# Fitting an antibody to a bacterial plasmid stabilization protein

How can one binder suit a surface where oily side chains lie among both acidic and basic ones? This site on a bacterial plasmid stabilization protein, formed mostly by helices and an N-terminal loop, poses that problem. Covering nonpolar groups generally pays, but polar groups that lose their water need new partners.

The target sequence: MISLPHYTTQAAEDLKRIEKMTAQRILDKVDFYCRQSNPLHYAKKLTNFSGGRYRFRVGDYRVIFDLDERGNIIILVILTVRHRREAYD

The starting antibody Fv: VH: QVQLVQSGGEVKKPGASVKVSCKASGYSFLVDAISWVRQAPGQGLEWMGWIIALFDKINYEQKFQGRVTMTTDTSTGTAYMELRSLTSDDTAVYYCARYYYNWLFYTIILEEPVWGQGTTVTVSS VL: DIQLTQSPDSLAVSLGERATINCKSSQSLFFSKDQKNQLAWYQQKPGQPPKLLIYWASTRASGVPDRFSGSGSGTDFTLTISSLQAEDVAVYYCQQALGGTLTFGGGTKVDIK

Co-folded model of the target and the binder:
């Protein structure tokens, strides 16, 4: 069926630190991507990580995720452009 | 594997309050809806409300508005339901259930709920 | 407020025969944004929490036997057990999720005749 995103504790904490309306936009957009027939079409694969990490782009934010063994999307962290430069550029 | 483990059974007197806990293990529920449902002996399932910890998003069933308070403790991954001014009609098994929430359409997703084991609350004089 | 009415209240069916349970909603459960009826069916055995059988009115949950099927749309919904087995003795509930509430029908007890 459609893959539903799972948020880690860290990703949820990241959302709590973001202004409410922006956090809602991030949640809305992630749900939109995950409902598409191929969510990975909207993602970029990150090359510097074992395990095949990916990111969605939502405005100035990057939503970093993995796939589990069943293909479920696991949202790991949510970063601004600044944090993206440090780890996920 | 999300698992919901509820607090133990309680015996209360009329007029008291009860607070039932529901602890998620193995996964965060911060963006999911935690629903509370009760079932009196020999009766059907009665929905009481749900809460999403993120932004304290809450929806109570009208019957319980004013008597119920749903909260979460994000540091322990625990949801709580407190029911006040108890009567014998509140004797029931109380369940928590986790549902996914659709942030695009603002709806509860009925697919793959996870249920706690239930907590028996007995109200007697 | 959306009210769900189940019928019958109880039902006795011979092993291998068809059981039919109805759920009627006081208003349409069709949600235009996702094009789905916001209706689920649950099975509950004594001492256990409810178990999901059907969601979106007609989609069978994972691991649920093919003899369970859901049909209907709008306000009228049906759960069918095509060939009743001994382990199907339980109480069955419909549940709606339109408008952010999660109310249940009154339940239908299914027994072997």
């Amino acid at each position: 069926m459609i893959s539903l995103p799972h948020y880690t504790t860290q990703a949820a904490e990241d959302l709590k630190r973001i202004e409410k309306m922006t956090a809602q936009r991030i949640l809305d957009k992630v749900d939109f991507y995950c409902r598409q027939s191929n969510p990975l079409h909207y993602a970029k694969k990150l090359t510097n990580f074992s395990g095949g990490r990916y990111r969605f782009r939502v405005g100035d934010y990057r939503v970093i995720f993995d796939l589990d063994e069943r293909g479920n999307i696991i949202i790991l962290v949510i970063l601004t452009v600044r944090h993206r430069r440090e780890a996920y550029d | 594997q999300v698992q919901l483990v509820q607090s133990g059974g309680e015996v209360k007197k009329p007029g008291a309050s009860v607070k039932v806990s529901c602890k998620a293990s193995g996964y965060s529920f911060l963006v999911d809806a935690i629903s509370w449902v009760r079932q009196a002996p020999g009766q059907g399932l009665e929905w009481m409300g749900w809460i999403i910890a993120l932004f304290d998003k809450i929806n109570y069933e009208q019957k319980f508005q004013g008597r119920v308070t749903m909260t979460t403790d994000t540091s322990t991954g625990t949801a709580y339901m407190e029911l006040r001014s108890l009567t014998s009609d509140d004797t029931a098994v109380y369940y928590c259930a986790r549902y996914y929430y659709n942030w695009l359409f603002y709806t509860i997703i009925l697919e793959e709920p996870v249920w706690g084991q239930g907590t028996t609350v007995t109200v007697s004089s | 407020d959306i009210q769900l009415t189940q019928s019958p209240d109880s039902l006795a069916v011979s092993l291998g025969e068809r059981a039919t349970i109805n759920c009627k909603s006081s208003q349409s459960l069709f949600f235009s944004k996702d094009q789905k009826n916001q209706l689920a069916w649950y099975q509950q055995k004594p001492g256990q929490p409810p178990k999901l059988l059907i969601y979106w009115a007609s989609t069978r949950a994972s691991g649920v036997p093919d003899r369970f099927s859901g049909s209907g749309s709008g306000t009228d919904f049906t759960l069918t057990i095509s060939s009743l087995q001994a382990e199907d003795v339980a109480v069955y509930y419909c549940q709606q999720a339109l408008g952010g509430t999660l109310t249940f029908g009154g339940g239908t007890k299914v027994d072997i005749k």

All structures and outcomes here come from computation, and none from experiment. Numbering runs sequentially along each chain and follows no antibody scheme. Binder residues are marked VH or VL, and unmarked residues are the target's. Each variant is made from the best design so far and compared with it, and its substitutions carry forward only where stated.

## 1. VH Y27D

What happens when VH Y27, which rests against H6 from CDR-H1, becomes aspartate?

The substitution is predicted to be harmless but brings no gain. The aspartate finds no lasting partner, and VH Y106 loses its hydrogen bond to D28. Neither lost contact seems essential in the starting design.

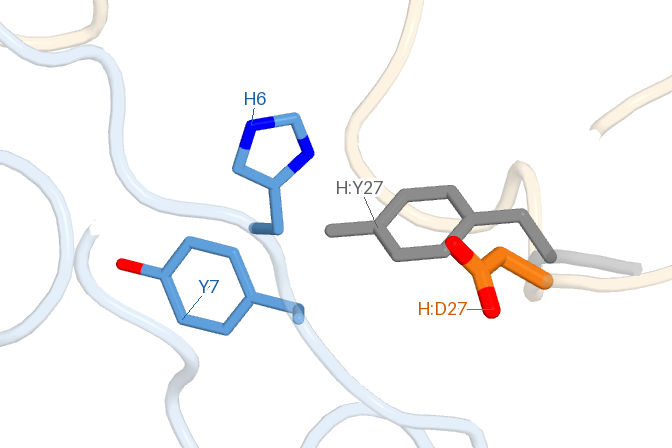
VH Y27D near H6 and Y7, with the old side chain gray, the new one orange and target residues blue. Only one of the repeated predictions is pictured each time, with dashes for its possible hydrogen bonds; the description keeps to bonds found in a majority of the models.

## 2. VH F55D

VH F55 in CDR-H2 lies against K20 and A23. How does aspartate fare there?

It is expected to reduce affinity sharply, and the antibody can no longer be placed reliably on the target. An acid might seem a natural partner for K20, but much of lysine is hydrocarbon, and this patch probably needs nonpolar cover.

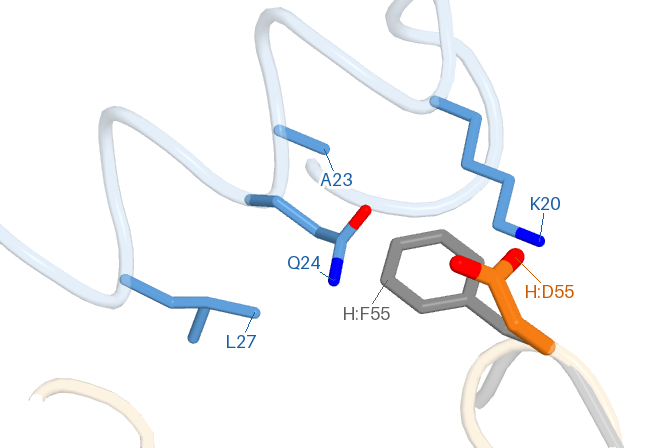
VH F55D overlaid on the earlier pose, with K20, A23, Q24 and L27.

## 3. VH L30I and VH Y100H

VH L30 in CDR-H1 touches A12, while VH Y100 in CDR-H3 meets L4 and H6 and hydrogen-bonds to the latter. What do isoleucine and histidine do in their places?

The pair is computed to be neutral. Isoleucine still meets A12 and histidine still meets L4, but the latter gives up H6, and the bond from VH Y106 to D28 also goes. The tyrosine's hold on H6 appears dispensable.

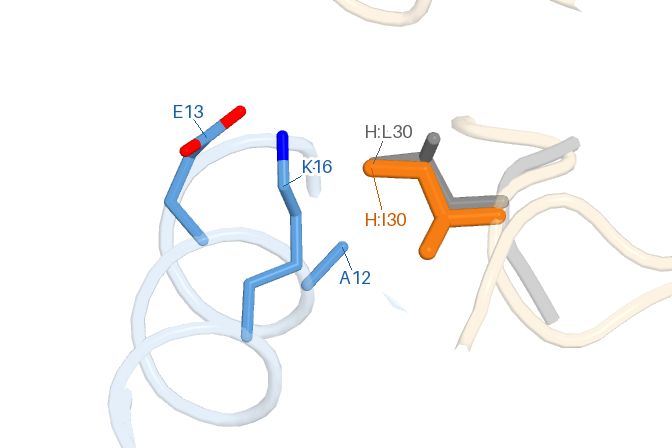
VH L30I beside A12, E13 and K16.

## 4. VH L30I and VH Y106R

What if VH L30I, next to A12, comes with arginine in place of VH Y106, the CDR-H3 residue that hydrogen-bonds to D28?

This variant is expected to enhance affinity, and both substitutions carry forward. Arginine forms a salt bridge with D28 and lies along Q24, isoleucine stays on A12, and VH F55 now reaches L27. Pairing the acid with a positive charge is the likeliest benefit, although the arginine is not tested alone.

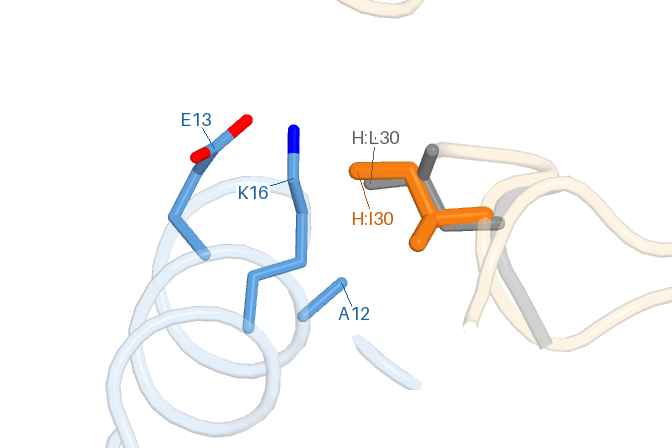
VH L30I with A12, E13 and K16 around it.

## 5. VH S28D

VH S28 in CDR-H1 sits against T9. What does aspartate do here?

The change is computed to be unfavorable, even though it keeps the contact and adds a hydrogen bond to T9. One bond may not repay the cost of drawing a carboxylate partly out of water.

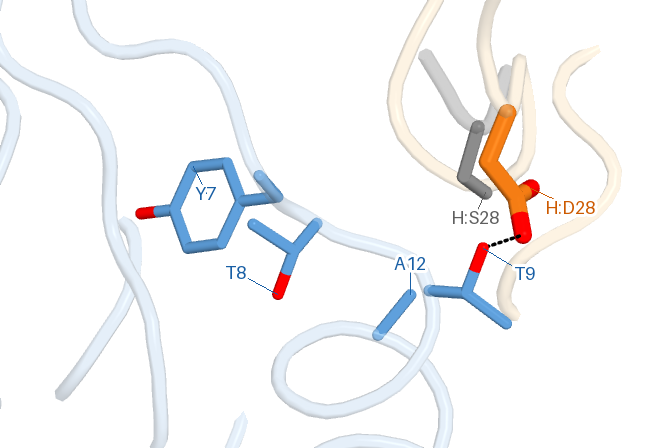
VH S28D near Y7, T8, T9 and A12.

## 6. VH L54Y

How does tyrosine compare with VH L54, which leans on L15 and K16 from CDR-H2?

It is predicted to be harmful. The ring keeps both neighbors, reaches A23 and L27, and hydrogen-bonds to the backbone of L15. These added contacts do not explain the loss, though the bulkier, more polar side chain may fit with strain.

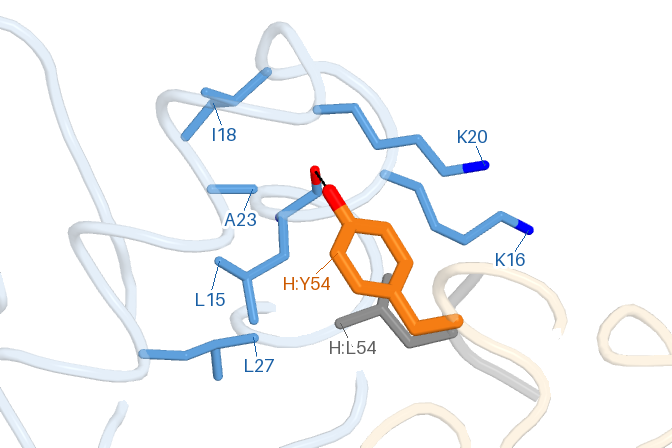
VH L54Y among L15, K16, I18, K20, A23 and L27.

## 7. VH I30A and VH I109V

VH I30 rests on A12, and VH I109 in CDR-H3 only grazes L4. What comes of trimming them to alanine and valine?

Predicted affinity hardly moves. Alanine almost loses A12, while valine settles against L4. Elsewhere, VH S28 gains contact with T8 and VH W103 leaves Q24, so small gains and losses may cancel.

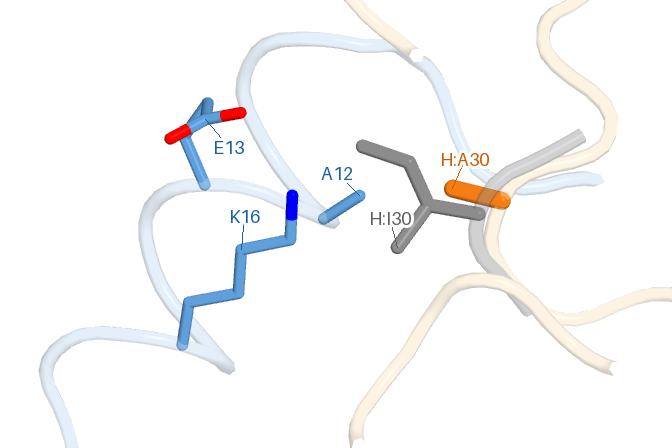
VH I30A beside A12, E13 and K16.

## 8. VH Y100T and VH F105E

In CDR-H3, VH Y100 engages L4 and H6, and VH F105 lies against R35. What follows when they become threonine and glutamate?

Together they are predicted to be harmless. Threonine only brushes L4, whereas glutamate stays against R35 and forms a salt bridge with it. VH S28 also gains a backbone hydrogen bond with Y7. The new polar links may offset the loss of the two rings.

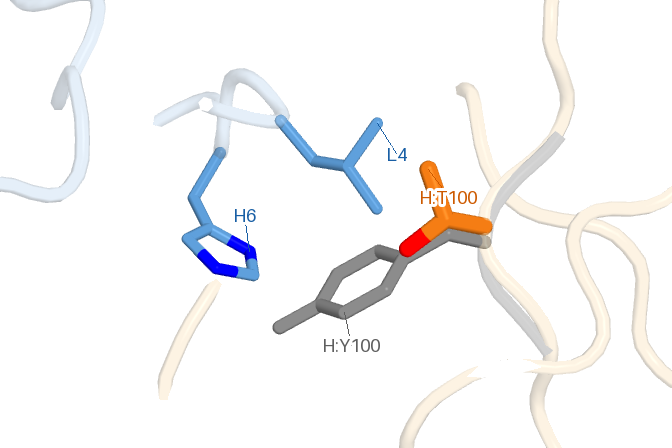
VH Y100T with L4 and H6.

## 9. VH I30V and VH V31Y

In CDR-H1, VH I30 meets A12 and VH V31 meets Y7. How does the loop take valine at the first position and tyrosine at the second?

The combination is computed to be strongly unfavorable, with no dependable bound arrangement. Crowding by the tyrosine is a plausible cause, since other variants tolerate leucine, isoleucine or alanine at VH position 30, but the two effects are not separated.

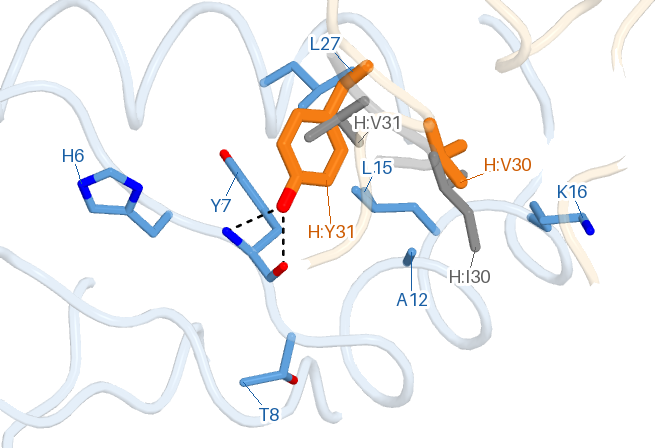
VH V31Y and VH I30V with H6, Y7, T8, A12, L15, K16 and L27.

## 10. VH Y100D and VH N102F

What if aspartate replaces VH Y100, on L4 and H6, while phenylalanine replaces VH N102, a CDR-H3 residue just within reach of D31 and R35?

The pair is expected to reduce affinity greatly, and the binding geometry becomes uncertain. An acid beside nonpolar L4 could be to blame, as could a large oily ring between two charged residues.

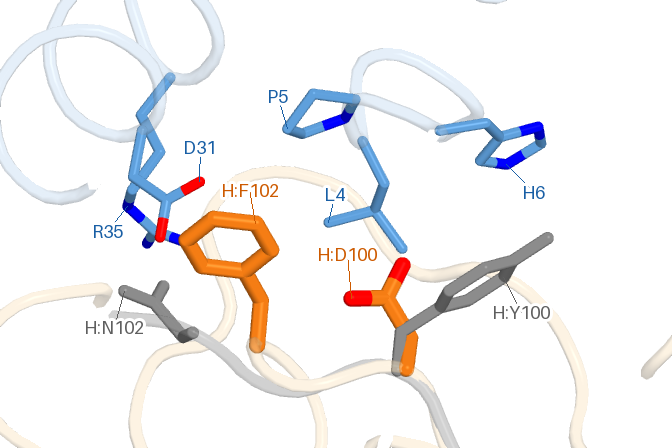
VH N102F and VH Y100D overlaid on the earlier pose, with L4, P5, H6, D31 and R35.

## 11. VH F105L and VH R106L

VH F105 covers R35, and VH R106 lies along Q24 and pairs with D28. What is the effect of leucine at both?

The effect is predicted to be harmful. VH L105 has no stable contact, VH L106 only skims Q24, and VH F55 slips off L27. Leucine offers neither a flat face for R35 nor a charge for D28, and either loss could matter.

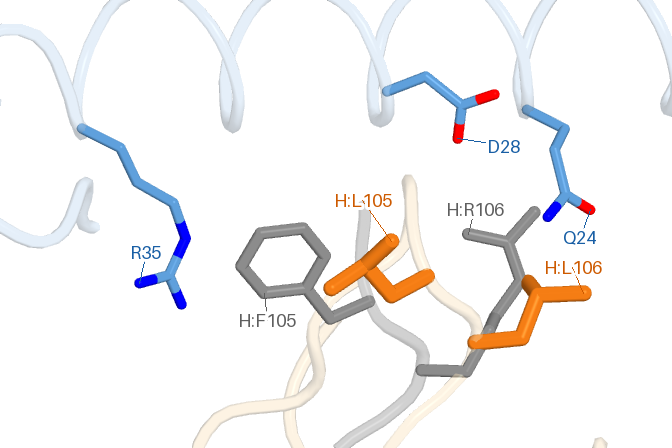
VH R106L and VH F105L near Q24, D28 and R35.

## 12. VH E111D

VH E111 in CDR-H3 makes glancing contact with L4. Does shortening it to aspartate matter?

Affinity is expected to stay about the same. The shorter acid has no consistent contact with the target, which suggests that the glutamate contributes little.

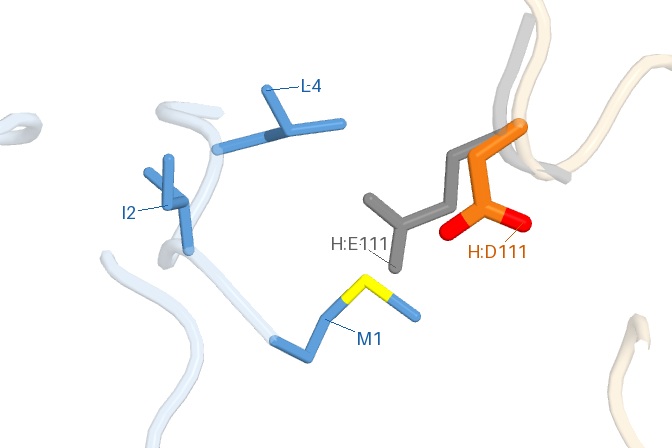
VH E111D near M1, I2 and L4.

## 13. VH S28G

What happens when VH S28, against T9, becomes glycine and loses its side chain?

The substitution is computed to be neutral. Glycine makes a backbone-to-backbone hydrogen bond with Y7, and VH Y27 picks up T8. This position apparently can work through its main chain, tolerating no side chain better than an acidic one.

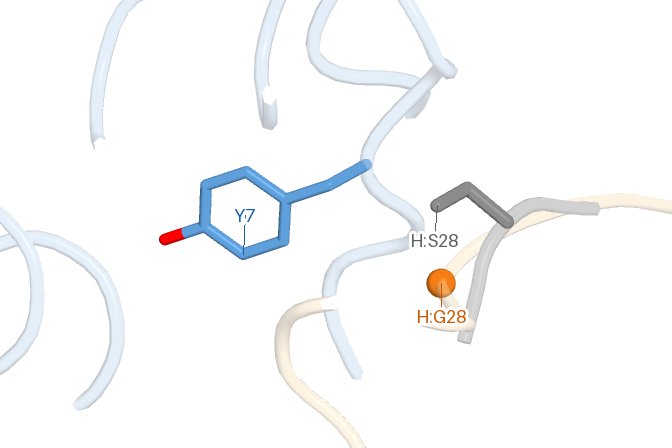
VH S28G beside Y7, with the earlier binder overlaid on the new pose.

## 14. VH L54K and VH F55Y

VH L54 touches L15 and K16, and VH F55 spans K20, A23 and L27. How do lysine and tyrosine serve instead?

They are predicted to be very harmful, leaving no trustworthy model of the complex. The new lysine may be repelled by K16 and K20, and the hydroxyl may suit a nonpolar patch poorly. Both readings fit the earlier losses from adding polarity to this loop.

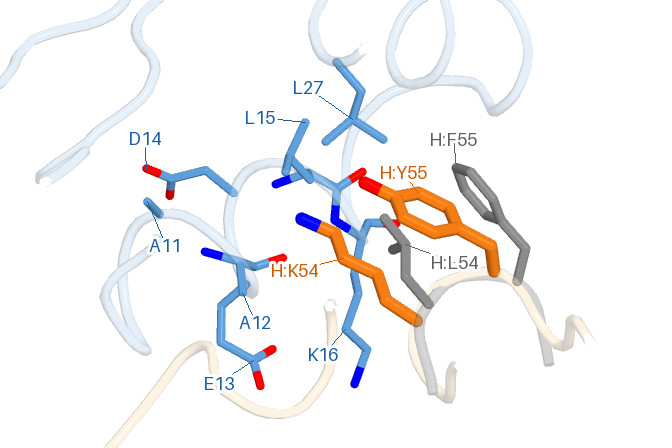
VH F55Y and VH L54K overlaid on the earlier pose, with A11 through K16 and L27.

## 15. VL D34N

VL D34 in CDR-L1 has no regular partner on the target. What does removing its charge with asparagine do?

The swap is predicted to be harmless. Asparagine only just reaches R35, so the position is probably too peripheral to matter much in this design.

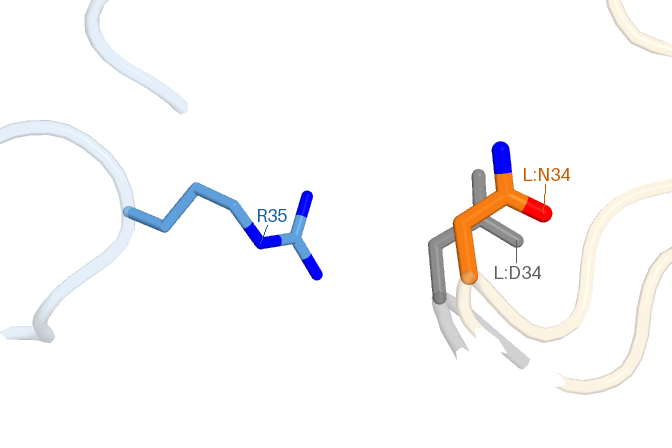
VL D34N beside R35.

## 16. VH N102S

VH N102 makes only faint contact with D31 and R35. How does the smaller serine fare?

Serine is predicted to be helpful and joins the best design so far. It hydrogen-bonds to both D31 and R35, probably because a compact hydroxyl can donate to the acid and accept from the base.

The surroundings shift too. VH S28 gains a backbone bond with Y7, VH V31 reaches L27 and VH L104 meets D31, while VH F55 leaves L27 and VH W103 leaves Q24.

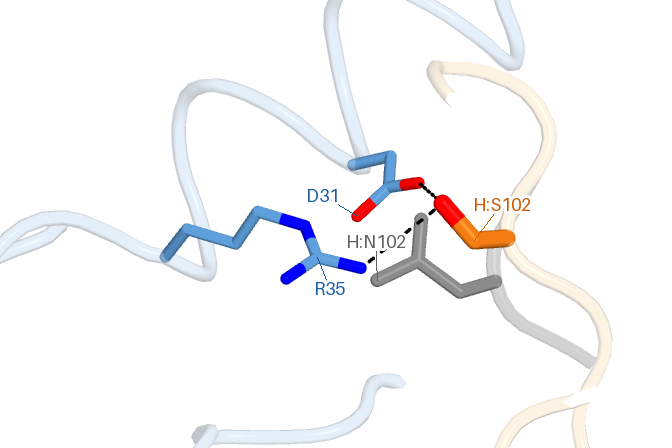
VH N102S with D31 and R35.

## 17. VH Y100H and VH E111K

VH Y100 now rests only on L4, and VH E111 brushes M1 and I2. What do histidine and lysine bring?

The pair is computed to be favorable, and both are kept. Histidine holds on to L4, while lysine lies against L4 and hydrogen-bonds to the backbone of I2. Lysine's hydrocarbon stem and donor tip plausibly suit this loop, although the gain cannot be assigned to either substitution alone.

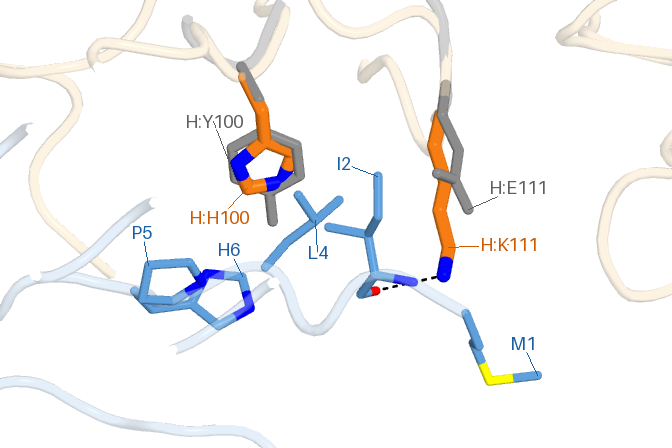
VH Y100H and VH E111K with M1, I2, L4, P5 and H6.

## 18. VH Y27N and VH F105G

VH Y27 now contacts H6, Y7 and I74, and VH F105 still covers R35. What if they become asparagine and glycine?

This is expected to reduce affinity. Asparagine only grazes H6, and glycine scarcely reaches D31 and R35. VH V31 loses L27 and VH W103 loses its backbone bond to D31, although VH L104 gains D28 and VL D34 forms a salt bridge with R35. Each ring is replaced by an acid without penalty in an earlier variant, so the cost may reflect the wider contacts VH Y27 now has, or a loop loosened by glycine.

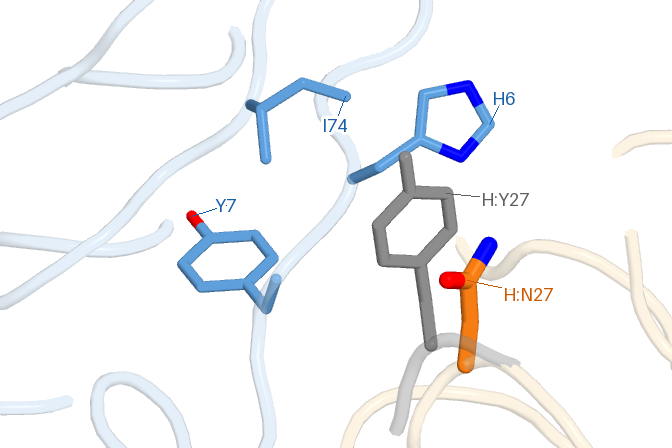
VH Y27N near H6, Y7 and I74.

## Which design ranks highest?

Variant 17 does, carrying VH L30I, VH Y100H, VH N102S, VH Y106R and VH E111K. It is computed to be far more favorable than the start, and its interface is modelled with confidence.

Its sequence: VH: QVQLVQSGGEVKKPGASVKVSCKASGYSFIVDAISWVRQAPGQGLEWMGWIIALFDKINYEQKFQGRVTMTTDTSTGTAYMELRSLTSDDTAVYYCARYHYSWLFRTIILKEPVWGQGTTVTVSS VL: DIQLTQSPDSLAVSLGERATINCKSSQSLFFSKDQKNQLAWYQQKPGQPPKLLIYWASTRASGVPDRFSGSGSGTDFTLTISSLQAEDVAVYYCQQALGGTLTFGGGTKVDIK

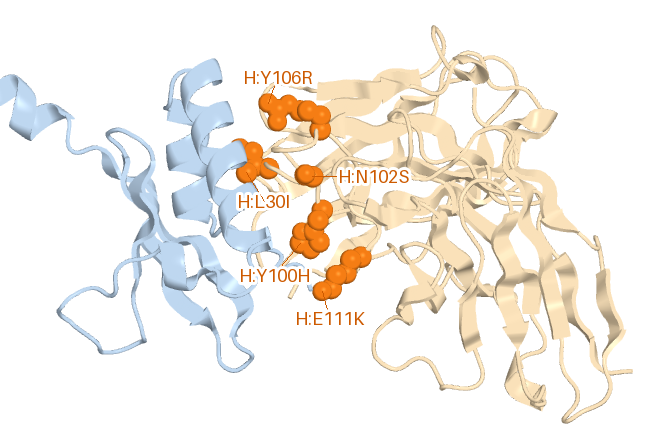
The whole final complex, with the target pale blue, the binder pale orange and side chains that differ from the start as orange spheres.

## What does this target want from a binder?

The predictions favor a CDR-H3 that matches the target's charged helical face, with arginine at VH 106 for D28 and a small hydroxyl at VH 102 for D31 and R35. Between them, VH W103, VH L104 and VH F105 cover L27, F32 and R35. At the N-terminal loop, they favor histidine at VH 100 together with lysine at VH 111. VL plays a small part, with VL W56 against I2.

Elsewhere the predictions favor modest nonpolar side chains at VH 30 and VH 31, a small uncharged residue at VH 28, and phenylalanine at VH 55. Leucine remains the preferred choice at VH 54, although it is not among the final design's main contacts.

They weigh against charged or polar replacements at VH 54 and VH 55 and against aspartate at VH 28. Paired substitutions also cast doubt on large rings at VH 31 or VH 102, aspartate at VH 100, leucine or glycine at VH 105, and leucine at VH 106. Extra contacts alone do not ensure higher predicted affinity, which seems to depend on each side chain suiting the space and polarity around it.